The binder covers a surface of the tRNA threonylcarbamoyladenosine biosynthesis protein TsaE, from an unclassified member of the Parcubacteria group. In the starting complex, this surface combines a loop bearing proline and phenylalanine with a helical stretch of hydrophobic and acidic side chains. The binder is a 124-residue nanobody. Nothing here has been assayed: all structures and effects on binding are computed.

Target sequence: MVKHRIFKVIGARDMNRVAKWIMGYVHSGLRSRATVLALKGDLGTGKTTFVKALSNVCRAQSRAVSPSFVLLRTYKSADNTKIHHIDAWRISSRDMGYLGFDAIVQDPRAIVCVEWADRVKSVMPRRTIWMNFQHISINERKVTVKFFV

Starting nanobody: QVQLQESGGGLVQAGGSLRLSCTVSGRTLSLLIMGWFRQAAGKGREFVAAMIWRSGSTYHTDSVKGRFTISKDSAKNTMYLQMNSLKPEDTAVYYCAHEGLTSSSSGYTITANWGQGTQVTVSS

The predicted pose of the binder on its target:
């Protein structure tokens, strides 16, 4: 069953509330696969702020545990959760596979954030959580989360 | 365990060329991406170029585009950086790095390693 959750986000720090909700969702169920988050929205709508908030909530190390090849960063939290941050702007669907995406999405301890996911929609898992970030005003954003129960 | 072995650094005059090599050895793994970084004296390590291993797709930082070419020999698990039209600003320690997959009983692990570096010095 597909559900939507809408967040009215006031200021950058309020993005922590969205990240905590995502982590509550991740922890509430037995997972056989990664939690995959597709981040959609124009520049400046809070996508990067959200990834930072998520890393903080997971107590991820401030440095990536992988080289920063521009396209892919991996962070590890104290509880062995891995956060993979992929910028798909310059990556083909074929190259997503060659970067190990298929194996990454099978890891139940992984959270995978994909920016520009529309460009690689064909390889995104069917149960991908789509997060739409919208600018409402100078201090306000709207984050719509489409998820499964 | 995985080891990276760089070679090919040295002293060269401006306008000259060098070719760096980086060989991956150790346990069987599926290489995902390999690339080059560099660190000039007193500066942070910066990205130079990378290749998605299986496809050969390449990416370069703007300052080396057109002058440096990244390539591979898959049979030897070796990556190359052909550096042409070298400038004094290219003087740095060059490091290779990789990300790969290591299988486990519970799925996979993404592994990453750095080489020890090779000095490139470009004199005017």

Residues are numbered sequentially along each chain, without an antibody numbering scheme. The nanobody's CDR1 and framework lie against the loop around target Phe69, CDR2 meets the helix around target Asp95, and CDR3 runs from target Pro67 to Asp107. Each trial makes replacements in the incumbent, the best design so far, and is compared with it.

## Trial 1: position 54

Arg54Met is predicted to leave the binder about as potent as the incumbent, and is not kept. In CDR2, the arginine rests against target Tyr98, and methionine does the same. Both offer a long, flexible chain to the aromatic ring, so the positive charge appears dispensable for this contact.

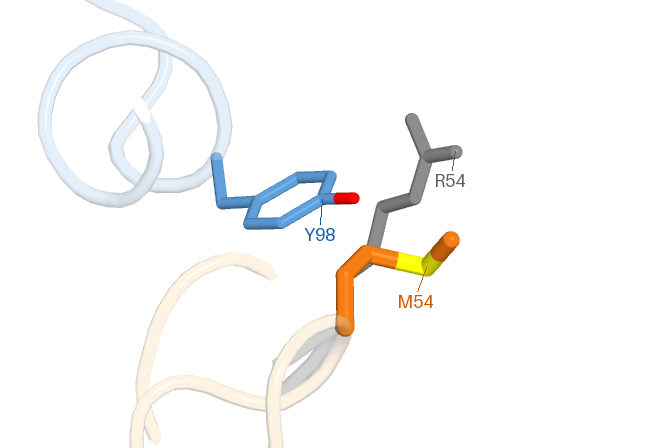
Arg54Met beside target Tyr98, with the old side chain gray, the new one orange and target residues blue, as in all close-ups. In every panel, a dashed line is a polar contact in that particular model; some don't hold up in repeat predictions, and the text doesn't count them.

## Trial 2: positions 54, 55 and 97

For Arg54Lys/Ser55Arg/Ala97Asp, predicted affinity is far lower than the incumbent's, and the variant is dropped. It cannot be placed reliably on the target, so its contacts are unknown. In the incumbent, CDR2 Ser55 hydrogen-bonds to target Asp95 and joins Arg54 against target Tyr98, while Ala97, at the base of CDR3, touches target Pro67. Arginine may be too large for the serine's site, and aspartate would put a charge against a nonpolar ring, but neither effect is isolated.

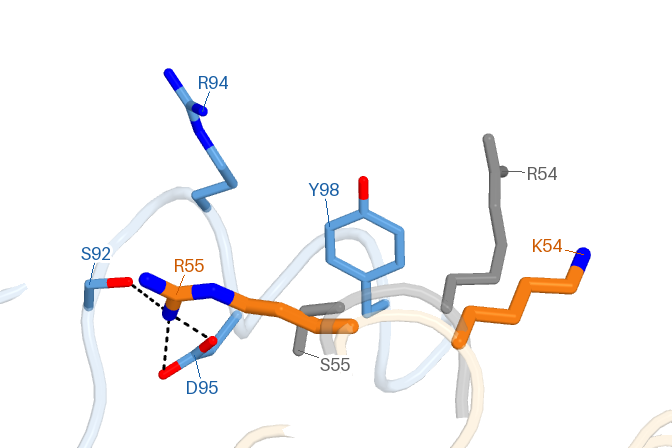
Ser55Arg and Arg54Lys with target Ser92, Arg94, Asp95 and Tyr98.

## Trial 3: positions 33 and 108

Were the binder to take on Ile33Ser/Tyr108Thr, the expected result would be a loss of binding, so the incumbent stays. CDR1 Ile33 spans target Phe69 and Leu99, whereas serine reaches only Phe69. CDR3 Tyr108 lies against target Ile104 and Asp107, whereas threonine merely grazes that region. Binder Phe37 and Ala97 also lose target Pro67, although binder Tyr59 gains a hydrogen bond to target Asp95. Both replacements remove nonpolar surface, a plausible cause of the decline.

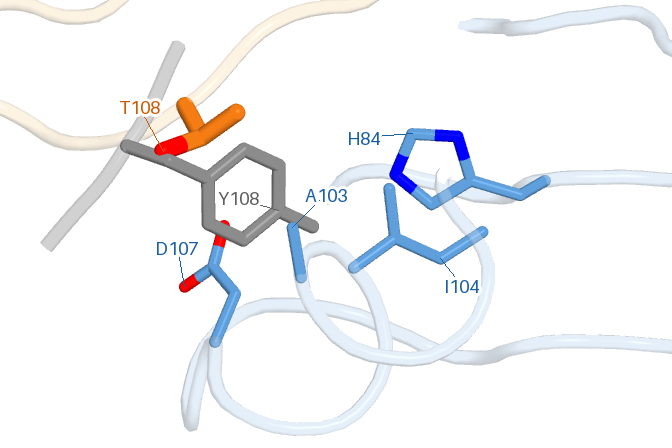
Tyr108Thr with target His84, Ala103, Ile104 and Asp107.

## Trial 4: position 112

Ala112Pro should, by prediction, leave potency essentially unchanged, and is not adopted. The alanine, late in CDR3, touches target Pro67. Proline keeps that contact and adds target Ser66, so the ring seems to fit without offering an advantage.

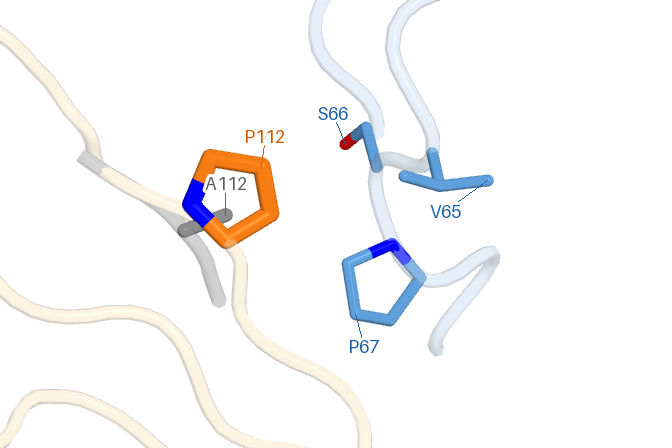
Ala112Pro with target Val65, Ser66 and Pro67.

## Trial 5: positions 33, 99 and 101

Ile33Phe/Glu99Tyr/Leu101Val has lower computed affinity than the incumbent and is set aside. Phenylalanine retains the isoleucine's partners, target Phe69 and Leu99. In CDR3, tyrosine keeps the glutamate's contact with target Ser66 and adds Leu72, but the shorter valine gives up the leucine's contact with target Ala103. Binder Tyr59 gains a hydrogen bond to target Asp95, while binder Ile52 loses target Leu99 and binder Ala112 loses target Pro67. The added aromatic bulk may displace neighbouring side chains, though the shortening at 101 could matter as much.

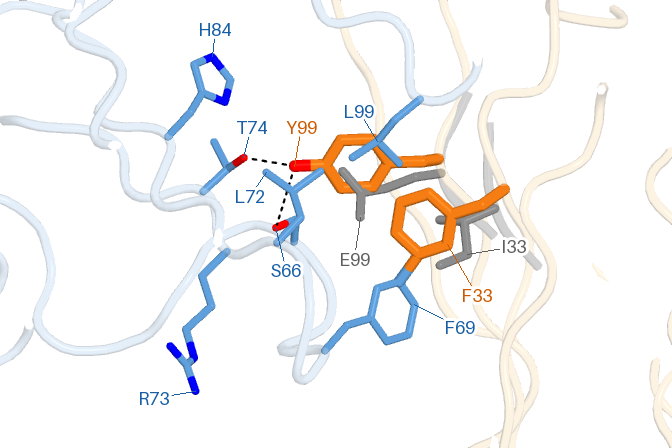
Glu99Tyr and Ile33Phe with target Ser66, Phe69, Leu72, Arg73, Thr74, His84 and Leu99.

## Trial 6: position 52

Were the binder to take on Ile52Gly, the model anticipates a large loss of binding, and the incumbent stands. The CDR2 isoleucine packs against target Asp95 and Leu99, and the glycine variant has no dependable bound arrangement. Because the replacement is made alone, it identifies an important side chain. Removing it probably leaves a gap against the helix and may also loosen CDR2.

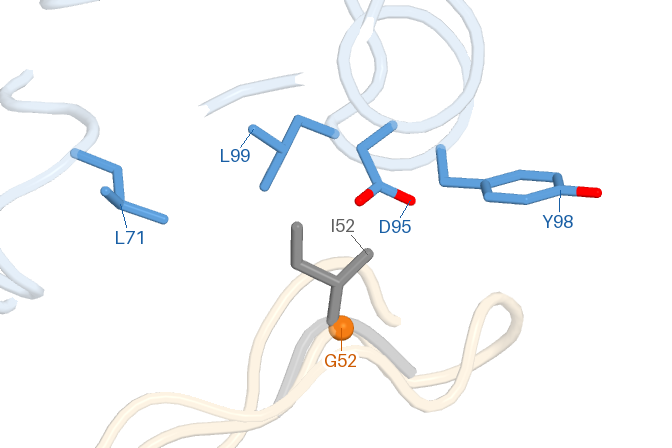
Ile52Gly, laid onto the earlier design's pose, with target Leu71, Asp95, Tyr98 and Leu99.

## Trial 7: positions 32 and 33

Leu32Trp/Ile33Val is predicted to render the binder less potent, and is discarded. CDR1 Leu32 touches target Leu99, and tryptophan extends this to Leu72 and Gly100. Binder Ile110 also gains target Thr74. Valine at 33, however, keeps target Phe69 and loses Leu99, as serine did. Either the added contacts fail to offset the shorter side chain, or tryptophan carries a cost of its own.

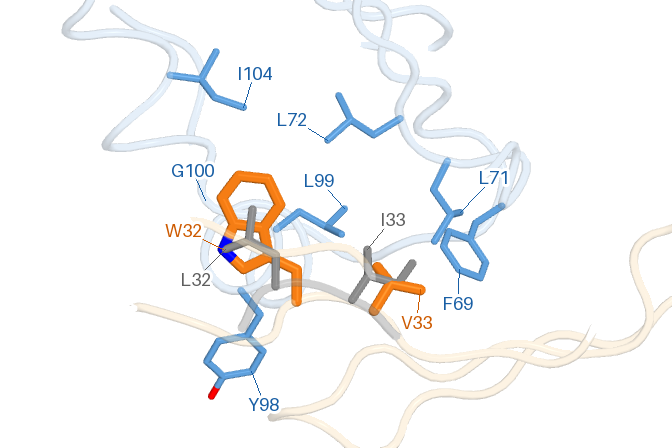
Leu32Trp and Ile33Val with target Phe69, Leu71, Leu72, Tyr98, Leu99, Gly100 and Ile104.

## Trial 8: position 109

For Thr109Glu, modelled affinity is similar to the incumbent's, and the replacement is not retained. The CDR3 threonine only brushes target Lys82, while glutamate forms a salt bridge with target Lys76. Surface ion pairs often gain little once the cost of shedding water and ordering flexible side chains is paid, which may apply here.

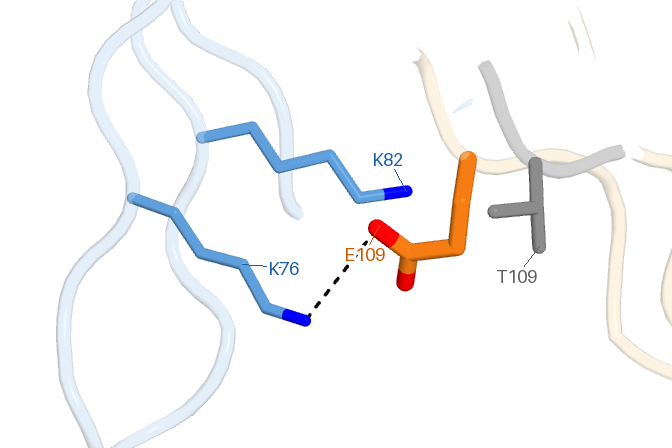
Thr109Glu with target Lys76 and Lys82.

## Trial 9: position 54

Were the binder to take on Arg54Gly, the predicted result would be improved binding, and this variant becomes the incumbent. Packing against target Tyr98 dwindles to a faint touch, while binder Glu99 gains target Leu72. The contacts do not readily explain the gain. Since methionine was neutral, charge removal alone seems insufficient; glycine may instead relieve crowding or let CDR2 adopt a more favorable backbone shape.

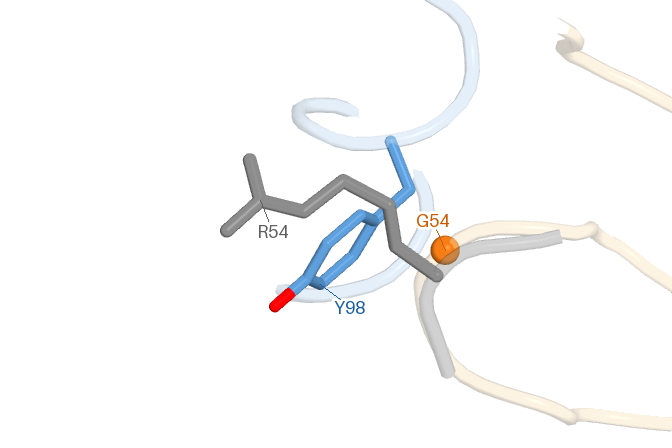
Arg54Gly beside target Tyr98.

## Trial 10: positions 57, 103 and 109

Ser57Arg/Ser103Arg/Thr109Asp is expected to make the binder more potent than the incumbent, and all three replacements are carried forward. CDR2 Ser57 hydrogen-bonds to target Asp95; arginine forms a salt bridge with it and packs against both it and target Ile91. The CDR3 replacements, at positions that had no stable contact, remain peripheral: Arg103 skims target Asp102 and Ala103, and Asp109 skims target Lys82.

Elsewhere, binder Tyr59 gains a hydrogen bond to the backbone of target Phe69, and binder Glu99 and Ile110 pack against target Phe69 and Ile104, respectively. Binder Ile52 loses target Tyr98, and binder Ala112 loses target Ser66. The salt bridge is an attractive explanation, but each new side chain lies near an opposite charge, and the credit cannot be divided.

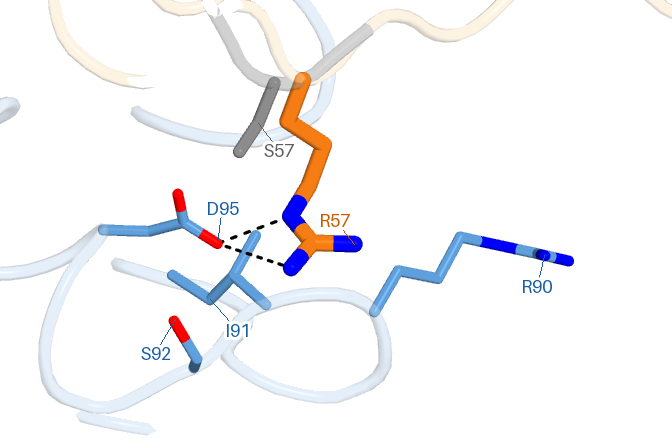
Ser57Arg with target Arg90, Ile91, Ser92 and Asp95.

## Trial 11: positions 55, 98 and 109

Ser55Leu/His98Tyr/Asp109Tyr has far lower predicted affinity than the incumbent and goes no further. Leucine touches target Asp95 and Tyr98 but cannot supply the serine's hydrogen bond to the aspartate. The CDR3 tyrosines, like the residues they replace, make only marginal contact: 98 with target Pro67 and Phe69, and 109 with target Lys82. Binder Ile52 and Ala112 recover the contacts lost in trial 10, but binder Ile33 loses target Leu72 and binder Tyr59 loses its bond to the target backbone. Covering a carboxylate with a nonpolar side chain is a likely cost, although it is not tested alone.

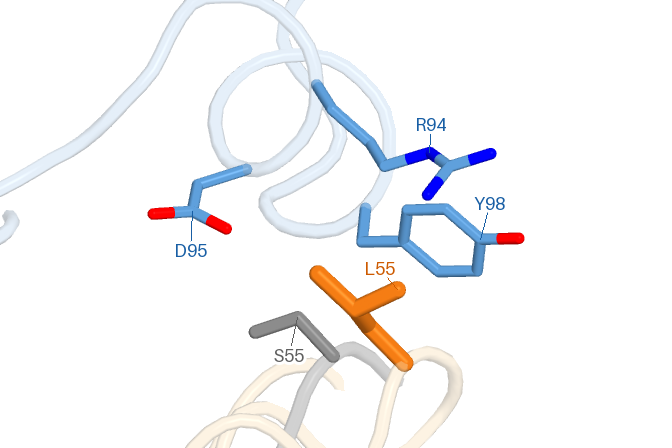
Ser55Leu with target Arg94, Asp95 and Tyr98.

## Trial 12: positions 103 and 108

Were the binder to take on Arg103Asn/Tyr108Trp, computed binding would weaken, so neither replacement is kept. In this incumbent, binder Tyr108 hydrogen-bonds to target His84 and, through its backbone, to target Lys82, while packing against target Ile104 and Asp107. Tryptophan trades these for packing and a hydrogen bond at target Ala103, the latter to its backbone. Asparagine loses the arginine's light contact near target Asp102, while binder Ile52 regains target Tyr98. The larger ring may fit the tyrosine's site poorly, and the lost positive charge may contribute.

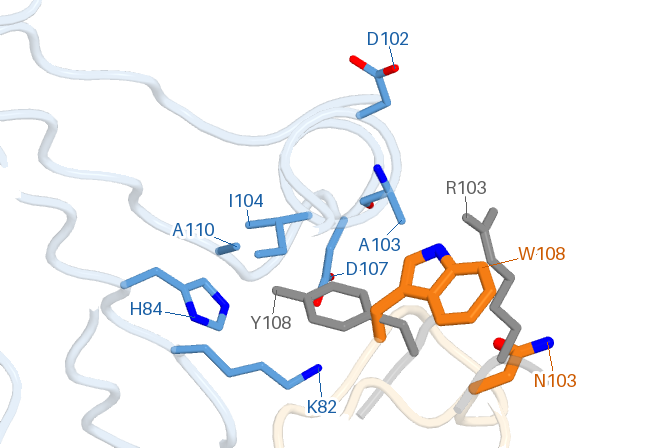
Tyr108Trp and Arg103Asn with target Lys82, His84, Asp102, Ala103, Ile104, Asp107 and Ala110.

## Trial 13: positions 32, 35 and 108

Leu32Tyr/Gly35Met/Tyr108Lys is predicted to render the binder far less potent, and the incumbent is unchanged. Lysine holds none of the contacts of Tyr108. In CDR1, tyrosine at 32 keeps target Leu99 and adds Gly100, while methionine reaches target Val65 from a position where glycine just grazed target Phe69. Framework Phe37 loses target Ser68 and Phe69, and binder Ile33 loses target Leu72, suggesting that methionine fills space the target loop needs. New polar links, from binder Tyr59 to the target Arg90 backbone and from binder Asp109 to target Lys82, apparently do not compensate.

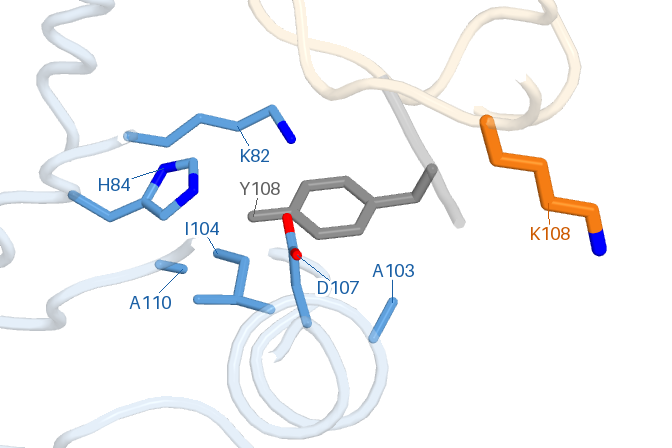
Tyr108Lys with target Lys82, His84, Ala103, Ile104, Asp107 and Ala110.

## Trial 14: positions 99 and 112

For Glu99Leu/Ala112Gly, predicted affinity is higher than the incumbent's, and both replacements are adopted. Binder Glu99 lies against target Pro67 and Phe69; leucine keeps both and adds target Leu72. An aliphatic side chain plausibly suits these nonpolar surroundings better than a carboxylate. Glycine exchanges the alanine's contact with target Pro67 for a backbone hydrogen bond to target Ser66, perhaps by allowing a closer approach. Binder Ser106 now hydrogen-bonds to target Lys82 and Asp107 and touches target Arg109, while binder Tyr108 loses its backbone bond to Lys82. The gain belongs to the pair.

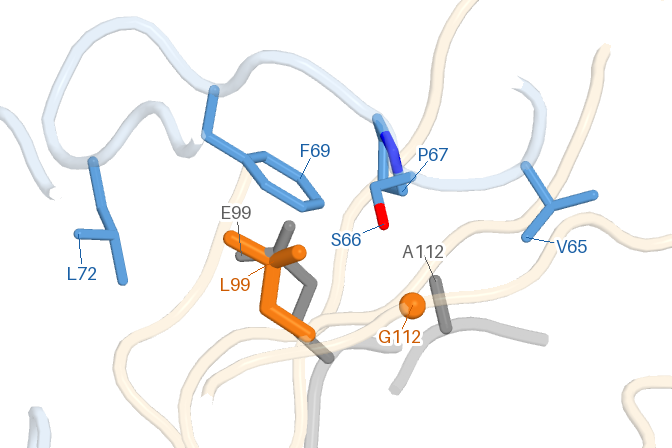
Glu99Leu and Ala112Gly with target Val65, Ser66, Pro67, Phe69 and Leu72.

## Trial 15: positions 33, 50 and 110

Were the binder to take on Ile33Leu/Ala50Gly/Ile110Val, no appreciable change in binding would be expected, and the incumbent remains. Leucine preserves the isoleucine's packing against target Phe69, Leu72 and Leu99. Glycine in CDR2 loses the alanine's contact with target Phe69. Valine in CDR3 keeps target His84 and Ile104 but loses Leu72 and a backbone hydrogen bond to target Arg63.

Binder Asp109 switches its salt bridge from target Arg63 to Lys82. Binder Ile52 and Ala97 gain target Tyr98 and Phe69, respectively, while binder Leu99 loses target Pro67 and binder Ser106 loses its bond to target Asp107. These small exchanges appear to balance.

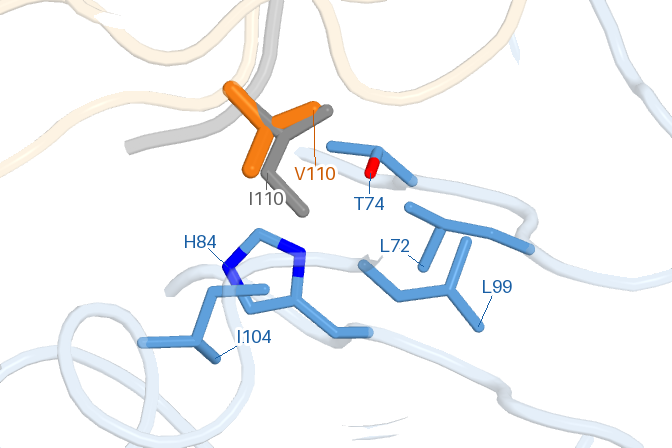
Ile110Val with target Leu72, Thr74, His84, Leu99 and Ile104.

## The resulting design

The best design is that of trial 14, carrying Arg54Gly/Ser57Arg/Glu99Leu/Ser103Arg/Thr109Asp/Ala112Gly. It is predicted to bind far better than the starting nanobody, with a confidently modelled interface.

Final nanobody: QVQLQESGGGLVQAGGSLRLSCTVSGRTLSLLIMGWFRQAAGKGREFVAAMIWGSGRTYHTDSVKGRFTISKDSAKNTMYLQMNSLKPEDTAVYYCAHLGLTRSSSGYDITGNWGQGTQVTVSS

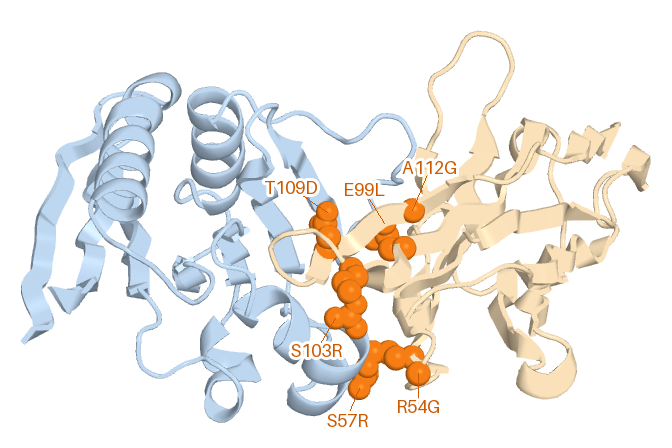
The whole final complex, with the target pale blue, the binder pale orange and side chains that differ from the start as orange spheres.

## What the target asks of a binder

The predictions favor nonpolar cover of moderate size over target Pro67, Phe69, Leu71, Leu72 and Leu99. Binder Ile52, whose removal alone is very costly, supplies it together with Leu32, Ile33, Leu99 and framework Phe37, Phe47 and Trp114. Position 33 appears to accept isoleucine or leucine, whereas smaller or aromatic residues there occur only in variants predicted to bind less well.

At target Asp95, the predictions favor a small hydrogen-bond donor at binder 55 and arginine at 57. They favor glycine at 54 and, together with Leu99, at 112. Along CDR3, Leu101 covers target Ala103, Ile110 covers target Leu72, His84 and Ile104, Ser106 bonds to target Lys82 and Asp107, and Asp109 pairs with target Arg63. Tyrosine is the safest choice at 108, although its packing narrows to target Ala103 in the final model.

The computed results argue against emptying position 52 and, less directly because these replacements came in groups, against bulk at 32, 35 or 55 and charge at 97 beside target Pro67. An extra contact or surface salt bridge is not enough by itself: the predictions favor additions that preserve both the hydrophobic centre and the polar partners of target Asp95.